Q: The target is a PIN domain nuclease, and the binder is a nanobody.

Target: MRGARRLKSADRDLTVESEERSRVLLDTHIFLWAAGAPERLSPAARDAIQDPKNEVFVSAAVVWEVVIKHAAGKLRLPSSPITYVPSAIAQLGFYHLPITHEHVLAIASLPNHHPDPFDRVMIAQARFEGMTLISADRRVARYAVQYLPAVS

Starting nanobody: EVQLVESGGGVVQPGGSLRLSCAASGFIFELLNMYWYRQAAGIERELIASINTSGFAVYVDSVKGRFTISRDNSENTMYLQMNSLRAEDTGLYYCTATVRNRLRTGFSIIADYWGQGTLVTVSS

Predicted complex (target, then binder):
Amino acid sequence: MRGARRLKSADRDLTVESEERSRVLLDTHIFLWAAGAPERLSPAARDAIQDPKNEVFVSAAVVWEVVIKHAAGKLRLPSSPITYVPSAIAQLGFYHLPITHEHVLAIASLPNHHPDPFDRVMIAQARFEGMTLISADRRVARYAVQYLPAVS
Amino acid sequence: EVQLVESGGGVVQPGGSLRLSCAASGFIFELLNMYWYRQAAGIERELIASINTSGFAVYVDSVKGRFTISRDNSENTMYLQMNSLRAEDTGLYYCTATVRNRLRTGFSIIADYWGQGTLVTVSS
């Protein structure tokens, strides 16, 4: 008997085990709530973010959106984004998710349910990476993506 | 080599029930996120329900409370239990799954696999 735990997959990183960690991806609002207002998260979203078995990712798209909105005066932060964002990510133990060509190309397969380009990048990333997207926007449910609602 | 096959469609009266099945072969079923789409005549197909690898289900508002998606990993099968059926539920029902495929260029893409569909007709 060889490879009993090993499953056939197009992606070499996929394995199925009883201890397999879930990978979750936060949209911008969920990142900001996790960092500064965790009581606003639904119990399910909070549990998923706090579970030590889970790996929690923050996309470069989130960081980009924060920088843009702060510069435009549309987002208040306790300190400069240059200081605040890396500090929050480090303190909460979140992982960075870069945007790759493959992530951007995956946008081409998305239907036009959602106009926000940051959300479309993150939906595409979640689909490509097999991650669960935590979002407060229930329109995410219209996409073929693993989705965890952040509000009840 | 990979295949999704729906079954369980048919003709039913309003208020009735049907159970759809989607049998998956050639996949590592436990790794699939799976989805049900519906296509009514003259309308683009729409996502109506999804189920992730942990069994967490999400529904669109029009079916919430009436439809239940589930999966049985031992049978490599996803189900859609449809209760309290209405005339507007008539349509062709598809199951889908996503797979990451590596191209010869070395790039990977997301491929969506679709079944052939099973017809549900709700008529008085």

Where is the site?

A: It spans the target's helical residues His101 to Ala106 and Arg127 to Glu129, plus strands and loops around Ser22, Met131 and Gln146. Numbering is sequential along each chain, not an antibody scheme. All structures and binding outcomes here are computed, not measured.

Q: The first nanobody mutant is Phe29Glu+Asn52Leu. Phe29 has no stable contact, and Asn52 grazes target Gln146. True or false: binding changes very little.

A: False; predicted binding improves greatly, and this becomes the baseline. The pose shifts, Leu52 nestles against target Ser22, Met131 and Gln146, and binder Ser50 gains a hydrogen bond to Gln146. Leucine probably suits this partly nonpolar patch, though Glu29 may contribute.

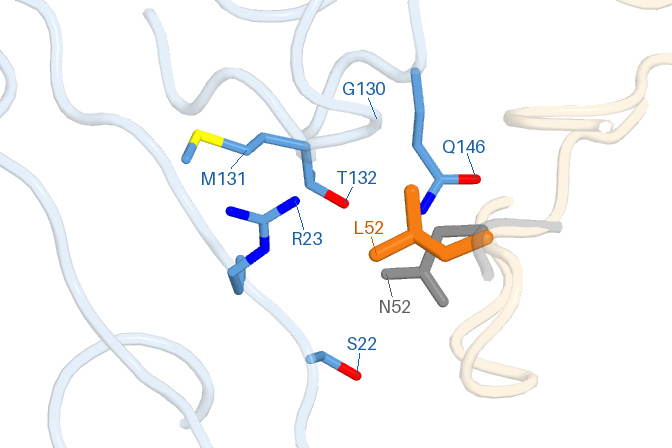
Asn52Leu (old side chain gray, new orange) near target Ser22, Met131 and Gln146 (blue), with the old binder overlaid on the new pose. The close-ups each come from a single predicted structure, whose polar contacts are dashed; the text goes by what most predictions agree on, which may be fewer bonds.

Q: Is Ser54Gly+Phe56Leu+Val58Leu a gain or a loss? Ser54 touches target Glu20 and hydrogen-bonds to Ser22, Phe56 meets target Ser22, Thr132 and Gln146, and Val58 also meets Gln146.

A: Seemingly a large loss in the prediction. Leu58 reaches further, but Gly54 loses target Ser22 and Leu56 loses target Thr132. The missing serine hydroxyl may matter.

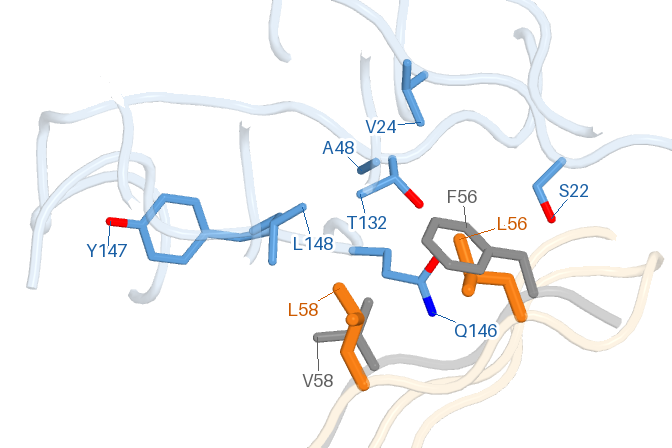
Phe56Leu+Val58Leu near target Ser22, Thr132 and Gln146.

Q: I'm worried Thr53Arg+Phe56Leu+Asn101Tyr might wreck binding. Should I be? Thr53 grazes target Glu20, Phe56 sits as before, and Asn101 has no lasting contact.

A: No, binding is predicted to improve, and all three changes join the baseline. Arg53 forms a salt bridge with target Glu20, Leu56 keeps the backbone hydrogen bond to target Gln146, and Tyr101 finds no steady partner. Charge pairing is the likeliest contributor.

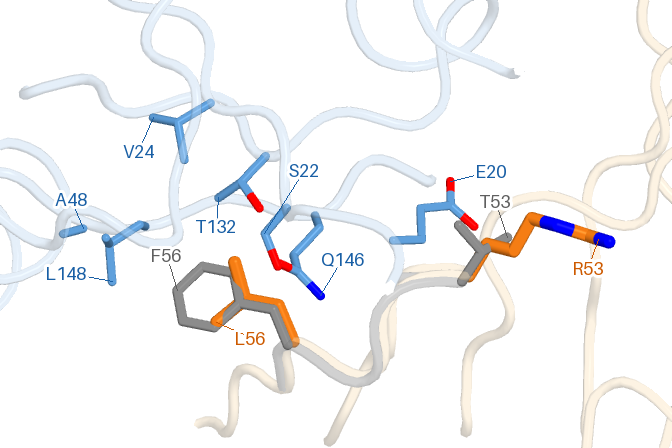
Thr53Arg+Phe56Leu near target Glu20, Ser22 and Gln146.

Q: Arg100Ser+Ser108Val replaces two residues resting on target Phe128, with Arg100 also hydrogen-bonding to its backbone. True or false: binding stays near the baseline.

A: False; modelled binding deteriorates sharply. Val108 preserves serine's contacts, but Ser100 loses hold of the target, probably because it is too short.

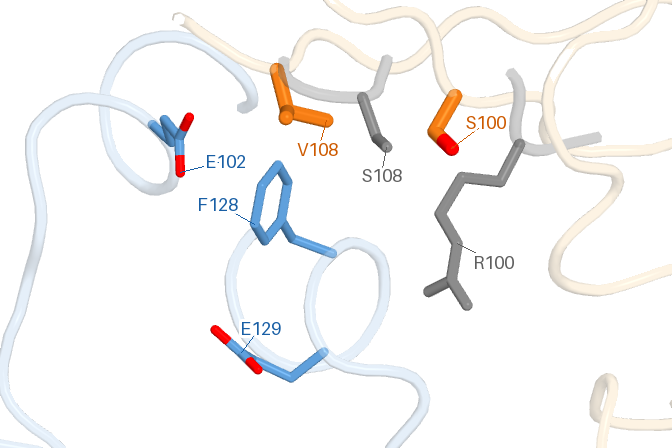
Arg100Ser+Ser108Val near target Glu102 and Phe128.

Q: Does Arg100Lys+Phe107Ser help or hurt? Arg100 holds target Phe128, and Phe107 lies against target His101 and Leu105.

A: It is predicted to hurt badly. Lys100 retains arginine's contacts, while Ser107 touches only target Glu102. Losing the ring's cover over the helix is the likely cost.

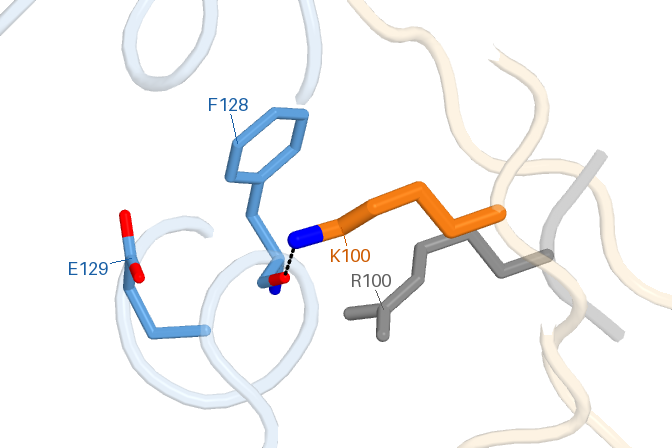
Arg100Lys near target Phe128 and Glu129.

Q: Should I worry about Tyr35Phe+Ser54Leu+Ser108Asp? Tyr35 hydrogen-bonds to target Ala144's backbone, Ser54 to target Ser22, and Ser108's backbone to target Glu102.

A: Yes, predicted binding is far worse. No reliable pose emerges, so contacts cannot explain it. Removing hydrogen-bonding hydroxyls and placing an acid near target Glu102 could both hurt.

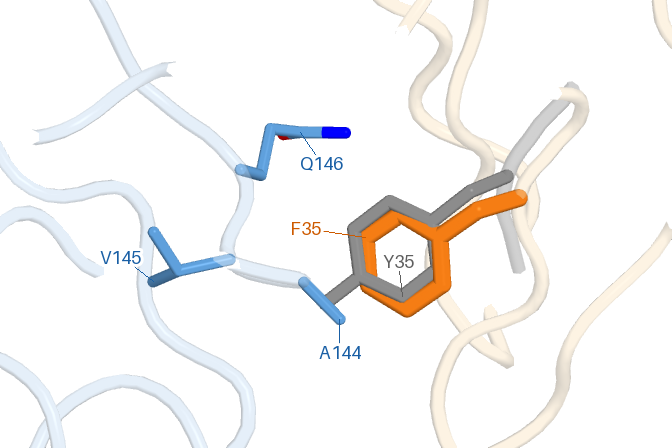
Tyr35Phe near target Ala144, Val145 and Gln146.

Q: Consider Leu52Asn+Arg53Thr+Ile110Val. Leu52 touches target Met131 and Gln146, Arg53 pairs with target Glu20, and Ile110 meets target Ala106, Arg127 and Phe128. True or false: binding hardly moves.

A: False; computed binding falls steeply. Asn52 hydrogen-bonds to target Ser22, but the salt bridge disappears and Val110 keeps only target Phe128. The new polar contacts apparently cannot compensate.

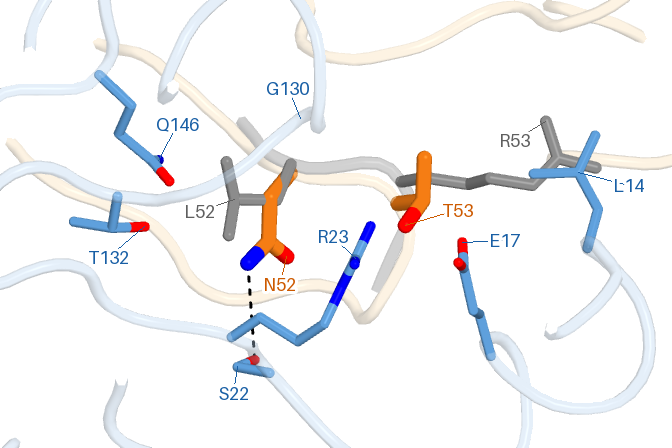
Leu52Asn+Arg53Thr near target Ser22 and Gln146.

Q: Gain or loss for Ser50Thr+Asp112Arg? Ser50 hydrogen-bonds to target Gln146, and Asp112 forms a salt bridge with target Arg127.

A: A large predicted loss, with no trustworthy pose to inspect. Arg112 may repel target Arg127, and threonine's extra methyl may crowd target Gln146.

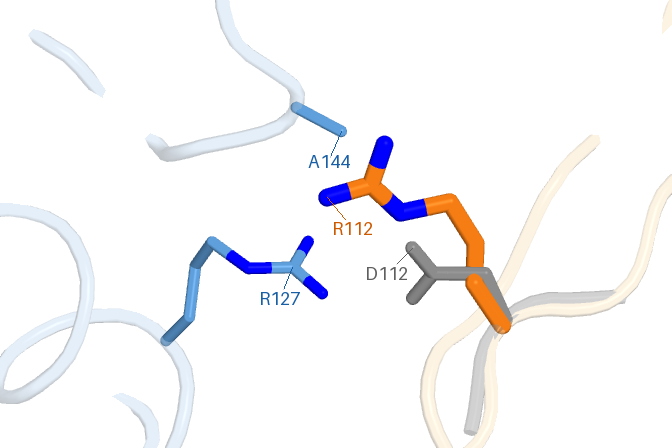
Asp112Arg near target Arg127 and Ala144, with the mutant overlaid on the earlier pose.

Q: Might Leu52Asn+Val58Asn wreck binding? Both original side chains lean on target Gln146.

A: Yes, binding is expected to worsen greatly. Both asparagines make hydrogen bonds, but binder Ser50 loses its bonds to target Gln146. Nonpolar packing seems to serve this patch better than added amides, which must shed water to bind.

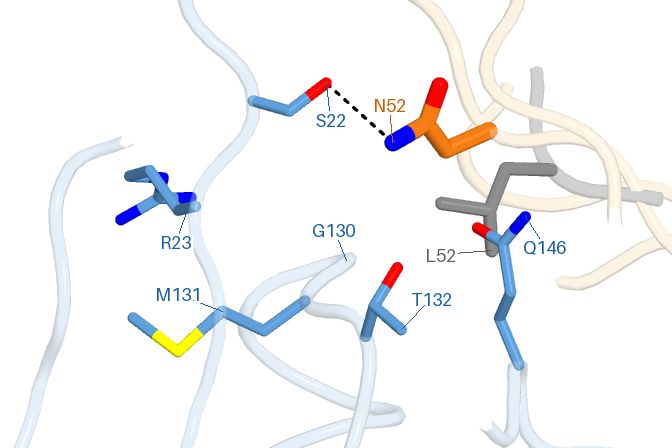
Leu52Asn near target Ser22, Met131 and Gln146.

Q: Take Ser50Gln+Leu52Val+Ile110Tyr. Ser50 and Leu52 meet target Gln146, while Ile110 sits among target Ala106, Arg127 and Phe128. True or false: the effect is small.

A: False; predicted binding is much weaker, and the pose is uncertain. Glutamine and tyrosine may be too bulky here, and valine too short.

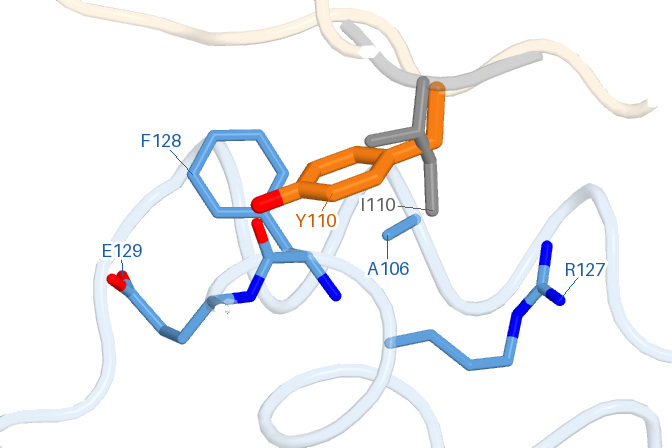
Ile110Tyr near target Ala106, Arg127 and Phe128, with the mutant overlaid on the earlier pose.

Q: Which way does Ile51Leu+Leu56Met+Phe107Tyr go? Ile51 brushes target Gln146, Leu56 meets target Ser22 and Gln146, and Phe107 covers target His101 and Leu105.

A: Toward a large modelled loss. Tyr107 adds a hydrogen bond to target His101, but the pose shifts, Met56 loses the backbone bond to target Gln146, and binder Arg53 nears the like-charged target Arg23. That rearrangement plausibly outweighs the new bond.

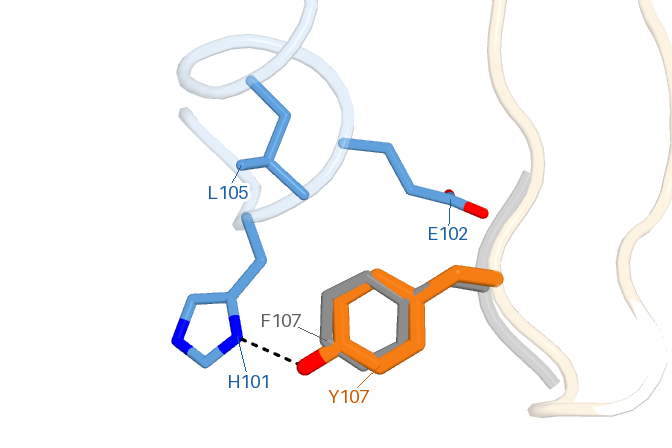
Phe107Tyr near target His101, Glu102 and Leu105.

Q: Is Asn33Leu+Arg53His cause for worry? Asn33 rests on target Gly130, and Arg53 pairs with target Glu20.

A: No, predicted binding is about the same, and the baseline stays. Leu33 only skims the target, while His53 touches and hydrogen-bonds to target Glu20, perhaps standing in for the salt bridge.

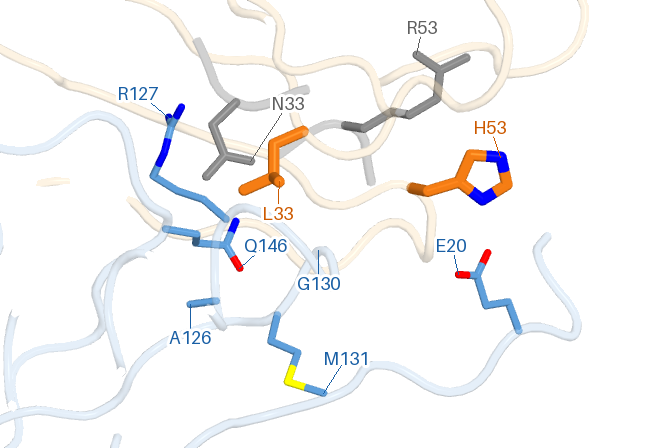
Asn33Leu+Arg53His near target Glu20 and Gly130.

Q: In Leu52Lys+Ile109Met, the old leucine touches target Met131 and Gln146, and the isoleucine grazes target Phe128. True or false: binding barely changes.

A: False; computed binding drops sharply. Met109 remains peripheral. Lys52 hydrogen-bonds to target Thr132 but leaves target Met131, suggesting that a charged group replaces leucine poorly.

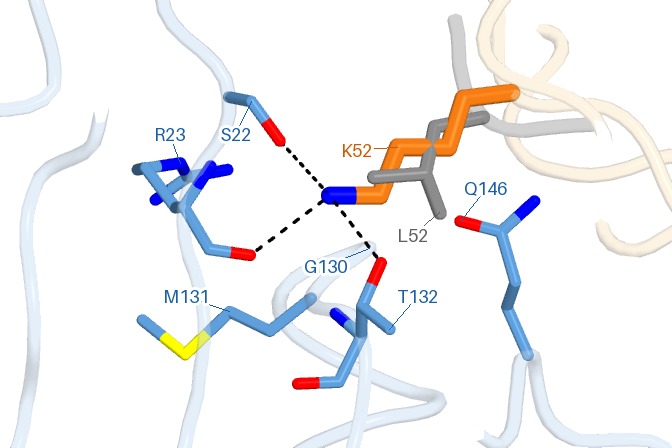
Leu52Lys near target Met131, Thr132 and Gln146.

Q: Is Arg53Asn+Arg100Tyr+Ile109Phe a gain or a loss? The arginines hold target Glu20 and Phe128 respectively, and Ile109 brushes the latter.

A: A heavy predicted loss. Without a dependable pose the cause is unclear, though giving up both long, charged side chains could remove their anchoring contacts.

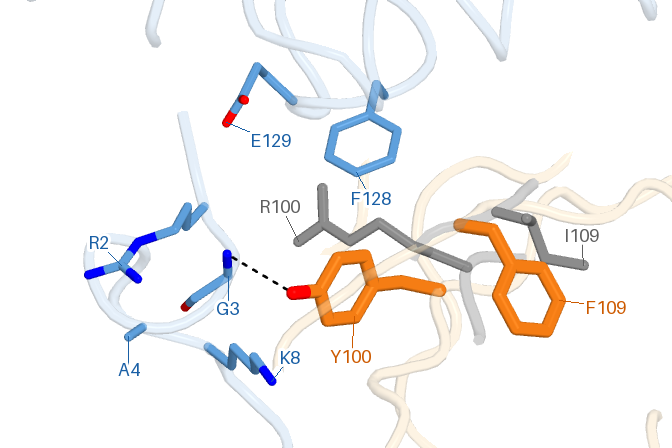
Arg100Tyr+Ile109Phe near target Phe128 and Glu129.

Q: Should I fear for binding with Ile109Val+Ile110Val? Ile109 skims target Phe128, and Ile110 fits against target Ala106, Arg127 and Phe128.

A: Yes, binding is predicted to worsen. Val109 still skims the surface, whereas Val110 loses target Ala106 and Arg127. Isoleucine's extra carbon probably fills that space.

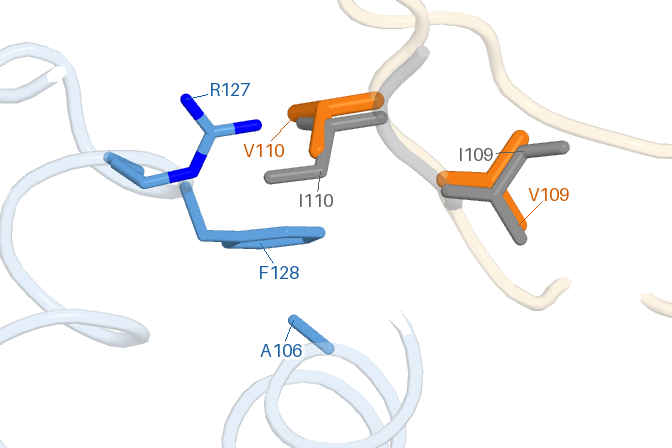
Ile109Val+Ile110Val near target Ala106, Arg127 and Phe128.

Q: Now Leu52Asn+Leu56Tyr+Ile110Val, where the leucines contact target Met131, Gln146 and Ser22, and Ile110 sits as before. True or false: binding roughly matches the baseline.

A: False; modelled binding is far poorer. Tyr56 reaches target Thr132, but Asn52 trades its packing for a hydrogen bond, and Val110 again keeps only target Phe128. Lost nonpolar contact likely dominates.

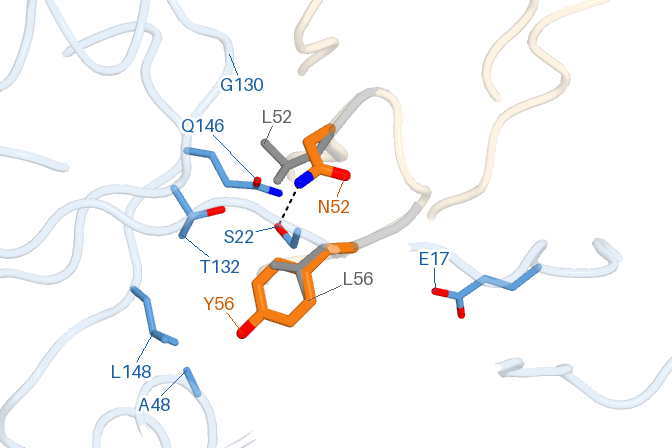
Leu52Asn+Leu56Tyr near target Ser22, Thr132 and Gln146, with the old binder overlaid on the new pose.

Q: Does Ser54Tyr+Phe107Leu+Ile109Trp gain or lose? Ser54 bonds to target Ser22, Phe107 covers target His101 and Leu105, and Ile109 grazes target Phe128.

A: It loses heavily in the prediction. Tyr54 drops the hydrogen bond, Leu107 touches target Glu102 instead, and Trp109 adds no real contact. Poorer shape matching at binder positions 54 and 107 may be responsible.

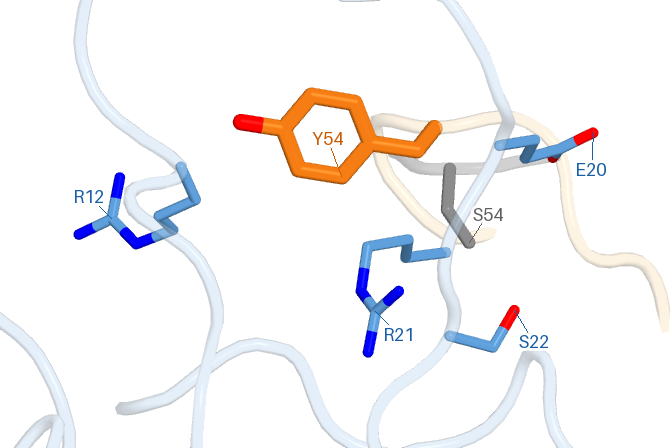
Ser54Tyr near target Glu20, Arg21 and Ser22.

Q: I'm worried about Gly106Ser+Ser108Asp. Should I be? Gly106 brushes target Glu102, to which Ser108's backbone hydrogen-bonds.

A: Yes, predicted binding is far weaker, with no reliable pose. Aspartate may repel target Glu102, and the loop may need glycine's flexibility.

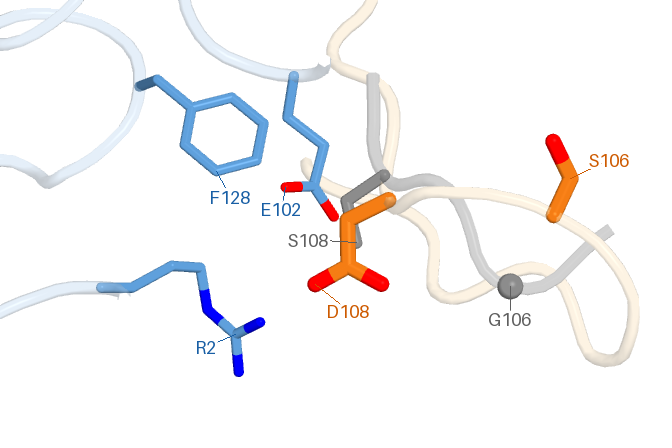
Gly106Ser+Ser108Asp near target Glu102 and Phe128.

Q: Which design comes out best?

A: The one carrying Phe29Glu+Asn52Leu+Thr53Arg+Phe56Leu+Asn101Tyr. It is predicted to bind far better than the start, with a confidently modelled interface.

Its sequence: EVQLVESGGGVVQPGGSLRLSCAASGFIEELLNMYWYRQAAGIERELIASILRSGLAVYVDSVKGRFTISRDNSENTMYLQMNSLRAEDTGLYYCTATVRYRLRTGFSIIADYWGQGTLVTVSS

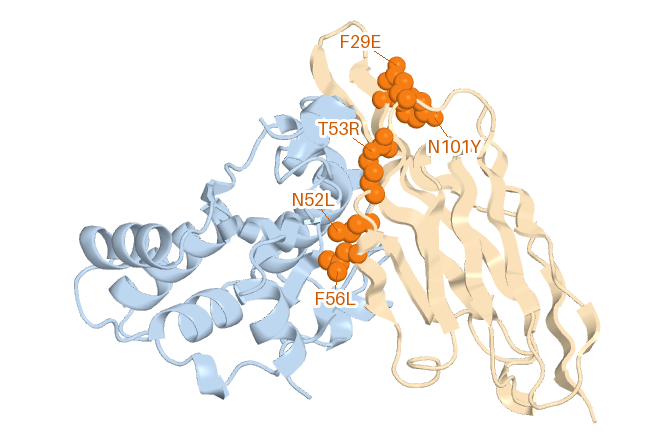
The whole final complex, with the target pale blue, the binder pale orange and side chains that differ from the start as orange spheres.

Q: What does this target want from a binder?

A: Around target Met131 and Gln146, the predictions favor nonpolar packing from binder Leu52 and Val58, supported by hydrogen bonds from Ser50, Tyr35 and the backbone of Leu56. They favor a partner for target Glu20 at binder position 53, arginine or possibly histidine, and a small hydroxyl at 54 for target Ser22.

Along the helices, they favor the binder's aromatic Phe107, the full reach of Ile110, a long hydrogen-bond donor at 100, and Asp112 opposite target Arg127. They disfavor mutants with polar or shorter residues at binder position 52, valine or tyrosine at 110, aspartate at 108 or arginine at 112. Because every mutant combines changes, each single-position preference remains an inference.